User: The target is a bacterial EVE domain-containing protein: MNINKSYWLLKTEPNEYSWDNLTQETEAIWDGVRAPAAIKNIKQMKPGDLAFIYHTGKERNIIGIAEITSLPYLNPDNNELVFKLIALEKLPKAVTLKQIKESGMFVDWDLVRLPRLSVVPVDTKQWETILKWSKT

The starting binder is a nanobody: EVQLQESGGGLVQAGGSLRLSCAASGRTFIIPVVGWFRQAPGKEREFVAEIWLVLGDTYYADSVKGRFTISRDNAKNTVYLQMNSLKPEDTAVYYCAAQGEASLKYGYWGQGTQVTVSS

The predicted pose of the binder on its target:
Amino acid sequence: MNINKSYWLLKTEPNEYSWDNLTQETEAIWDGVRAPAAIKNIKQMKPGDLAFIYHTGKERNIIGIAEITSLPYLNPDNNELVFKLIALEKLPKAVTLKQIKESGMFVDWDLVRLPRLSVVPVDTKQWETILKWSKT
Amino acid sequence: EVQLQESGGGLVQAGGSLRLSCAASGRTFIIPVVGWFRQAPGKEREFVAEIWLVLGDTYYADSVKGRFTISRDNAKNTVYLQMNSLKPEDTAVYYCAAQGEASLKYGYWGQGTQVTVSS
């Protein structure tokens, strides 16, 4: 049986909720996602999936890696679809949107094509390429 | 948890060849990077080669370029180090190591295999 693991990118405005905020929690709840395309992506998440944390605004970069720790569920307080995650590791060097765009390797990736999508699927080549760049 | 087991070390004359194998066992996640390191007595462990298992990219220390080739067989969860034109200065314990997909440093290490190159 093959183990399927998915990779994601999660956008957040760092002035509202940063990588540093995430690292200070034992386990965080990711909320505030309402767009239908992002909800569709959340519904595919499984515990053990990995996610890049992307800071929006002026930073526009991938800053760290988190692990998804729950299935998606409805928050009983407001019926919002949410999930749990933990911070794993900050990238040695942040990988910028500028670098991603200028490489020409990612033109079909939803981070590039769909700037408003806040939960973005990442394929294995994209994941490894970004990891490689973060080390150099 | 990932476990790494090296094999293929031994004694060889200068100019000879050896092939090291690193078998990975364990579960649950794709290993993106496997590398080989070596440590001679009284020296610091040094990088030899690495391979990115999805991308296929390879990188080598300058001291081994053109002589060593790292390769993979993903179906067997095995990485190989083909060592040609061996020199006495290649004598060392060779370690296989792996990075996890969320760990950006080599966190999984084998026990090592001795390679001895006689003149």

Where do they meet?

Expert: The site centres on the target's helical stretch from T124 to K135, together with strand residues such as Y7, L50 and E89 and loop residues K5 and P92. The nanobody's CDR2 lies against the helix, while CDR3 reaches both helix and strands. Numbering is sequential along each chain, with no antibody scheme. All structures and outcomes here are computed predictions, and none has been measured.

User: What do G100S, E101D and A102Y do together in CDR3?

Expert: The modelled interface improves greatly, and this mutant becomes the running best. Binder position 100 makes no steady contact either way. D101 keeps the glutamate's interactions with the target: a salt bridge to K5, a hydrogen bond to Y7, packing against Y7 and L50, and a backbone hydrogen bond with W127. Y102 reaches target I65 and L88, where alanine meets only L50. No single mutation can take the credit from this comparison.

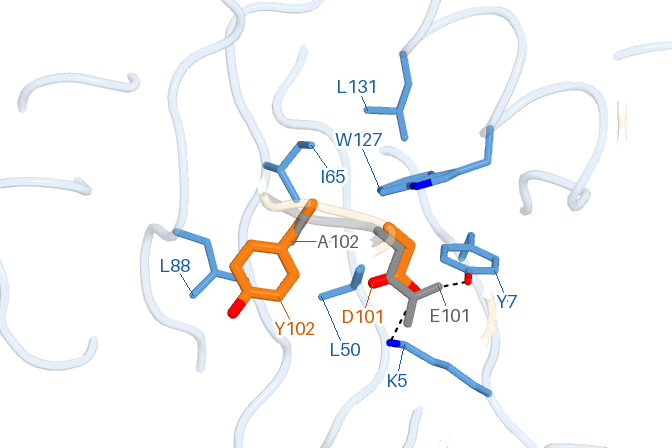
E101D and A102Y are shown with old side chains gray, new ones orange, and target residues including K5, Y7, L50, I65 and L88 blue. Only one of the repeated predictions is pictured each time, with dashes for its possible hydrogen bonds; some don't hold up in repeat predictions, and the text doesn't count them.

User: What about D101S?

Expert: It is predicted to bind far more weakly than the running best. Serine keeps the hydrogen bonds with target Y7 and W127, but loses the K5 salt bridge and L50 packing. A neutral hydroxyl appears to be a poor substitute for a carboxylate beside that lysine.

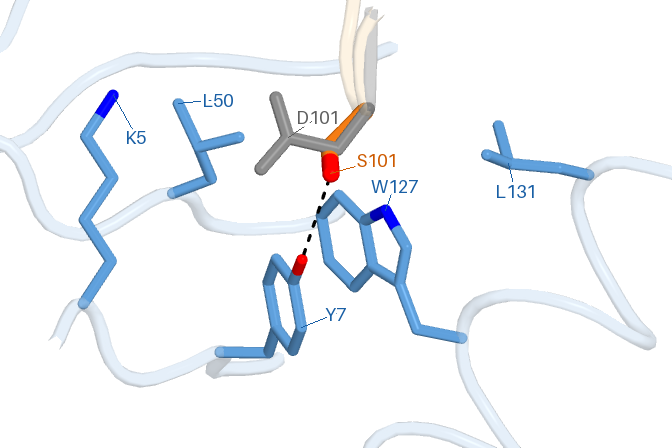
D101S is shown with target K5, Y7, L50 and W127.

User: And D101V?

Expert: The modelled interface deteriorates sharply. Valine rests against target L50 and W127, but the salt bridge and both hydrogen bonds disappear, which probably explains the loss. Elsewhere, binder F29 gains contact with target K5, and binder Y102 leaves target I65.

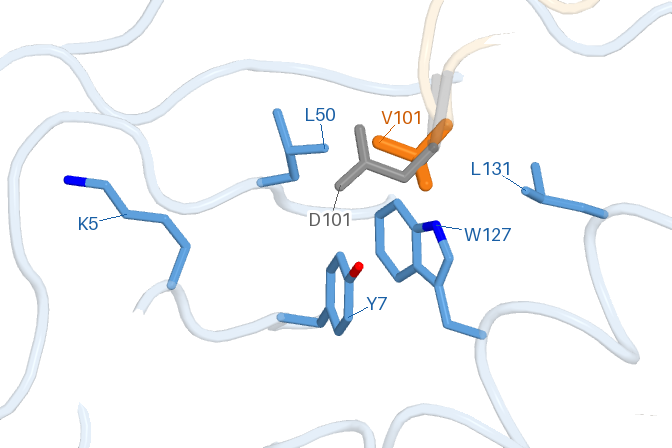
D101V is shown near target K5, Y7, L50 and W127.

User: How does L55Y in CDR2 fare?

Expert: It is predicted to be very damaging. Leucine lies against target K125, E128 and K132, whereas tyrosine keeps only the K125 packing and a backbone hydrogen bond to E128. Binder P32 also loses E128, although binder F29 and I30 pick up target K5 and T124. The larger, rigid ring may fit this helix surface poorly.

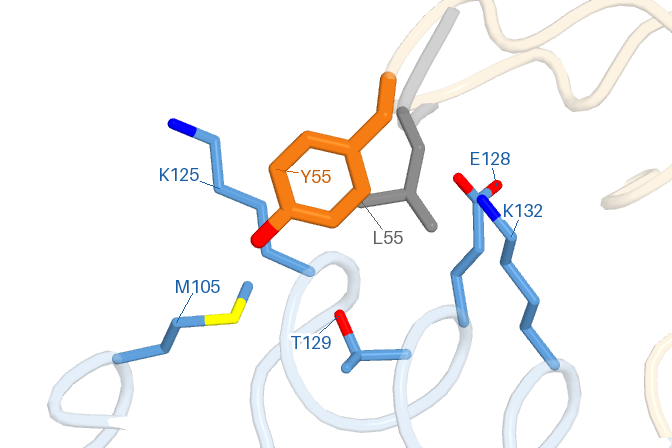
L55Y is shown beside target K125, E128, T129 and K132.

User: What happens with P32K, W52E and Q99W?

Expert: Predicted binding is much weaker. In the running best, P32 in CDR1 touches target E128, W52 in CDR2 spans E128, L131, K132 and K135, and Q99 in CDR3 hydrogen-bonds to K135. The mutant cannot be placed reliably, so its contacts are unknown. Losing the broad tryptophan ring is one possible cause.

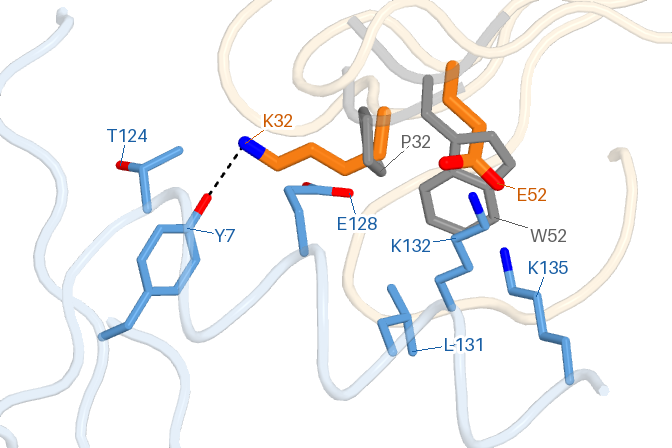
W52E and P32K are shown with target E128, L131, K132 and K135.

User: And V33W, Y102Q and L104Y together?

Expert: This combination is predicted to be severely damaging. Beforehand, V33 in CDR1 has no stable contact, Y102 covers target L50, I65 and L88, and L104 in CDR3 meets target L91, P92, L131 and K135. No dependable arrangement emerges for the mutant, so contacts cannot identify the cause.

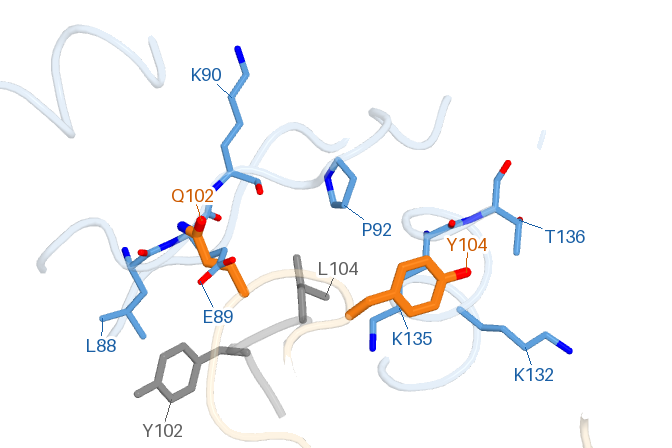
Y102Q and L104Y are laid onto the earlier design's pose, near target L88, E89, P92 and K135.

User: What does reverting with Y102A do?

Expert: It is predicted to be tolerated, with about the same result, and the running best keeps tyrosine. Alanine retains target L50 but gives up I65 and L88. Meanwhile, binder S103 gains a hydrogen bond to target E89, and binder L104 loses target L91. The ring seems dispensable, suggesting that the earlier gain owes more to G100S, E101D or both.

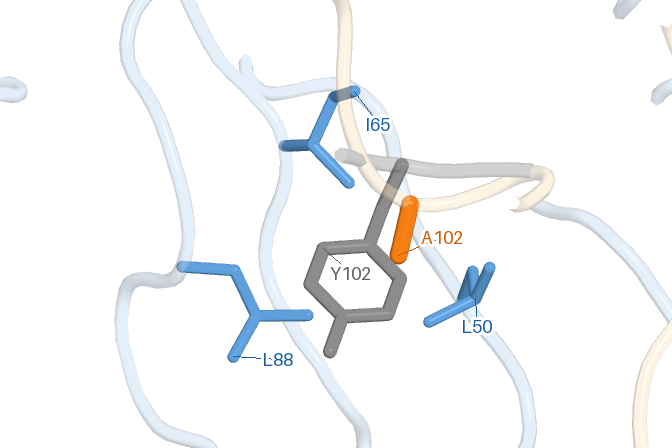
Y102A is shown with target L50, I65 and L88.

User: How about D101A?

Expert: The modelled interface deteriorates, though less than with serine or valine. Alanine keeps packing against target Y7 and the backbone bond with W127, but loses the K5 salt bridge, Y7 hydrogen bond and L50 contact. All three replacements remove the charge, a likely shared cause. The contacts do not explain why alanine costs less.

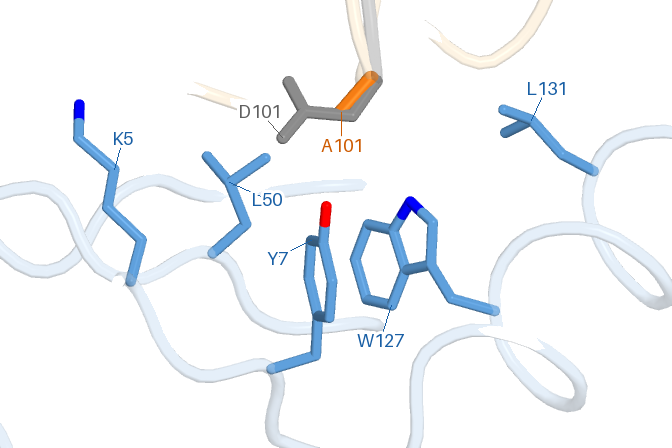
D101A is shown among target K5, Y7, L50 and W127.

User: What does L104N do?

Expert: This mutant is predicted to bind more tightly and becomes the running best. Asparagine keeps target P92 and K135, drops L91 and L131, and adds a backbone hydrogen bond to E89. Binder S103 gains a backbone hydrogen bond to target K135, and binder P32 reaches L131. A polar residue may let CDR3 settle into better hydrogen bonding.

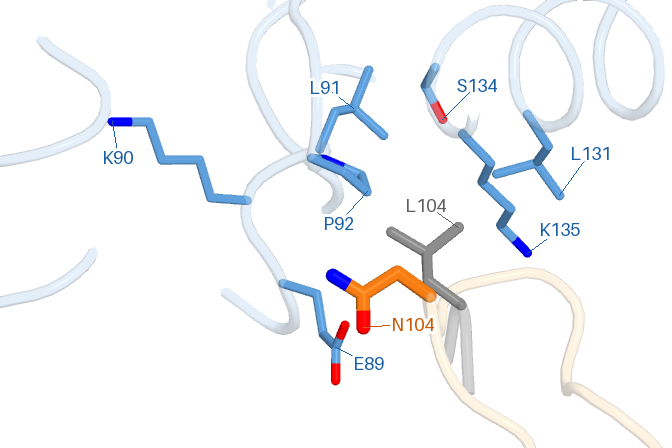
L104N is shown with target E89, L91, P92, L131 and K135.

User: And L53I in CDR2?

Expert: The modelled interface is essentially unchanged, and the mutation is not carried forward. Both isomers only graze target E128, so their branching probably matters little. Binder V54 gains contact with target T124 without evident benefit.

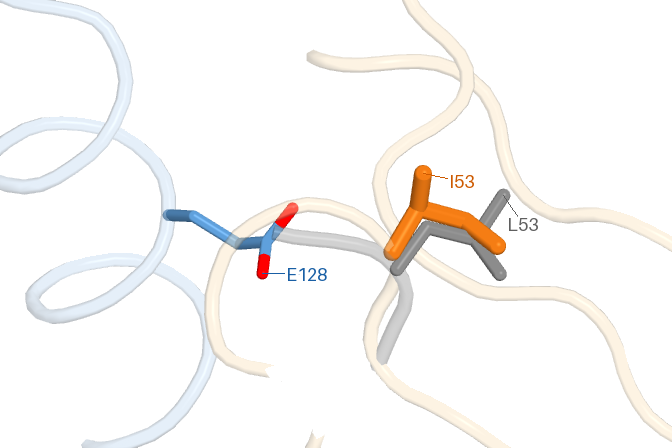
L53I is shown beside target E128.

User: What about Q99R?

Expert: It is predicted to be highly damaging. Glutamine hydrogen-bonds to target K135, while the arginine mutant has no trustworthy placement. Repulsion between two positive side chains is plausible, but remains an inference.

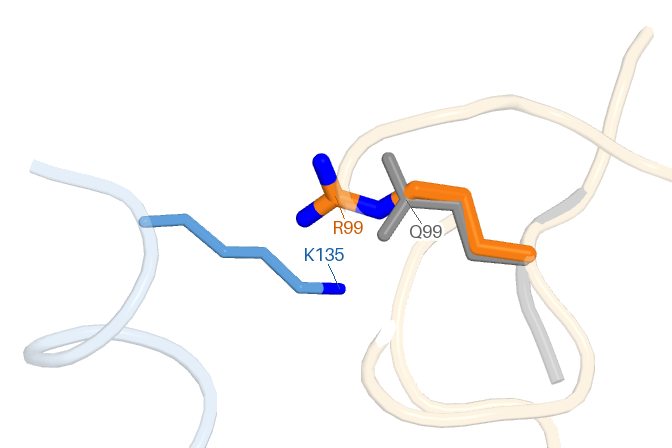
Q99R is laid onto the earlier design's pose beside target K135.

User: How does P32A fare?

Expert: It is predicted to be advantageous and joins the running best. Proline packs against target E128 and L131, which alanine only brushes, while binder F29 gains target K5 and binder V54 gains T124. Releasing proline's backbone constraint may help these other residues settle.

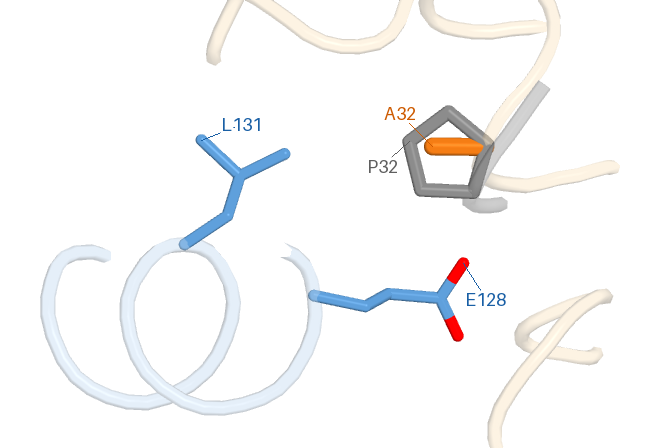
P32A is shown with target E128 and L131.

User: What do F29L, D101M and Y102E do together?

Expert: The modelled interface deteriorates greatly, and the binder shifts. In CDR1, L29 loses phenylalanine's contacts with target N2 and K5. M101 lies against target Y7, W127 and E128 and keeps the backbone bond, but lacks the K5 salt bridge and Y7 hydrogen bond. E102 retains only target L50, losing I65, L88 and E89. The result fits a need for charge at 101, without isolating it.

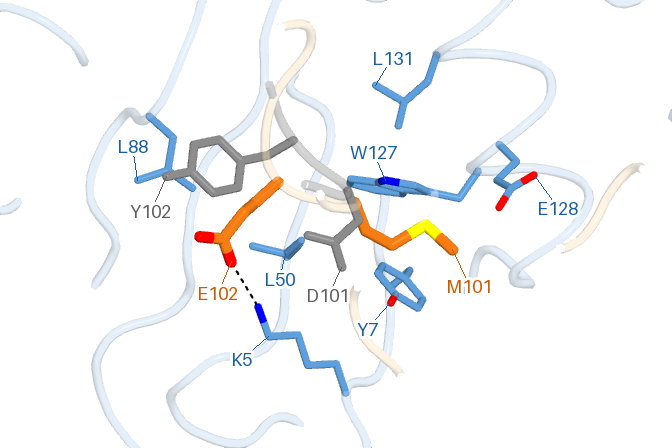
D101M and Y102E are shown with target K5, Y7, L50, L88 and W127.

User: And V33A, W52R and Y59F?

Expert: The mutant is predicted to bind much more weakly, and its position on the target is uncertain. In the running best, V33 skims target K135, W52 covers the helix, and Y59 in CDR2 both packs against and hydrogen-bonds to target K132. Arginine would bring positive charge near two lysines, and phenylalanine lacks tyrosine's hydroxyl. Either could contribute, but the three mutations cannot be separated.

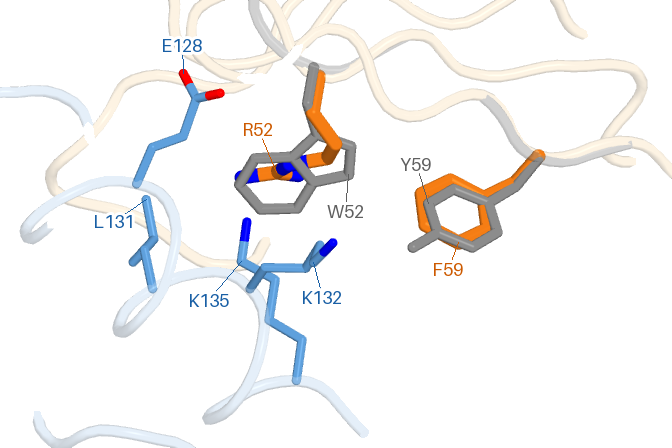
W52R and Y59F are laid onto the earlier design's pose, near target E128, L131, K132 and K135.

User: What about V54S in CDR2?

Expert: Predicted binding weakens, so valine stays. Serine keeps the packing and backbone bond with target E128 and adds another hydrogen bond to it, but loses T124 and K125. Binder N104 also gains a hydrogen bond to target E89. These polar gains apparently do not repay the lost nonpolar packing.

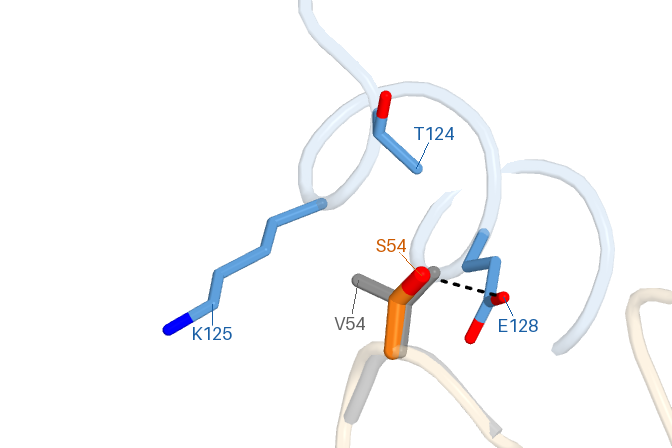
V54S is shown with target T124, K125 and E128.

User: Which design is best overall?

Expert: The one carrying P32A, G100S, E101D, A102Y and L104N. Its interface is modelled with confidence, and it is predicted to bind far more tightly than the starting nanobody.

Its sequence is: EVQLQESGGGLVQAGGSLRLSCAASGRTFIIAVVGWFRQAPGKEREFVAEIWLVLGDTYYADSVKGRFTISRDNAKNTVYLQMNSLKPEDTAVYYCAAQSDYSNKYGYWGQGTQVTVSS

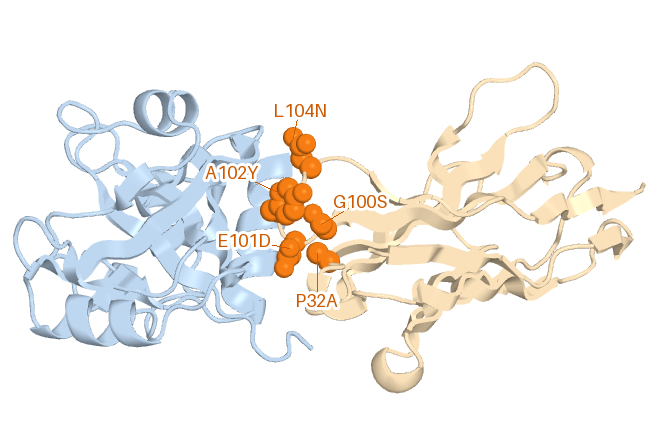
The whole final complex shows the target in pale blue and the binder in pale orange, with side chains that differ from the start as orange spheres.

User: What does this target want from a binder?

Expert: The predictions favor an acidic residue at binder position 101, here aspartate, facing target K5 and Y7. Along the target helix, they favor aliphatic side chains at binder positions 54 and 55, and neutral, polar glutamine at 99. Binder W52, Y59 and D57, which forms a salt bridge with target K132, also line the helix, though none is tested alone. Alanine is preferred to proline at 32 and asparagine to leucine at 104, while 102 accepts tyrosine or alanine, and 53 leucine or isoleucine.

The predictions argue against removing the charge at 101, or placing arginine at 99, tyrosine at 55 or serine at 54. Charged replacements for W52 also look risky, although that evidence comes only from combined mutations.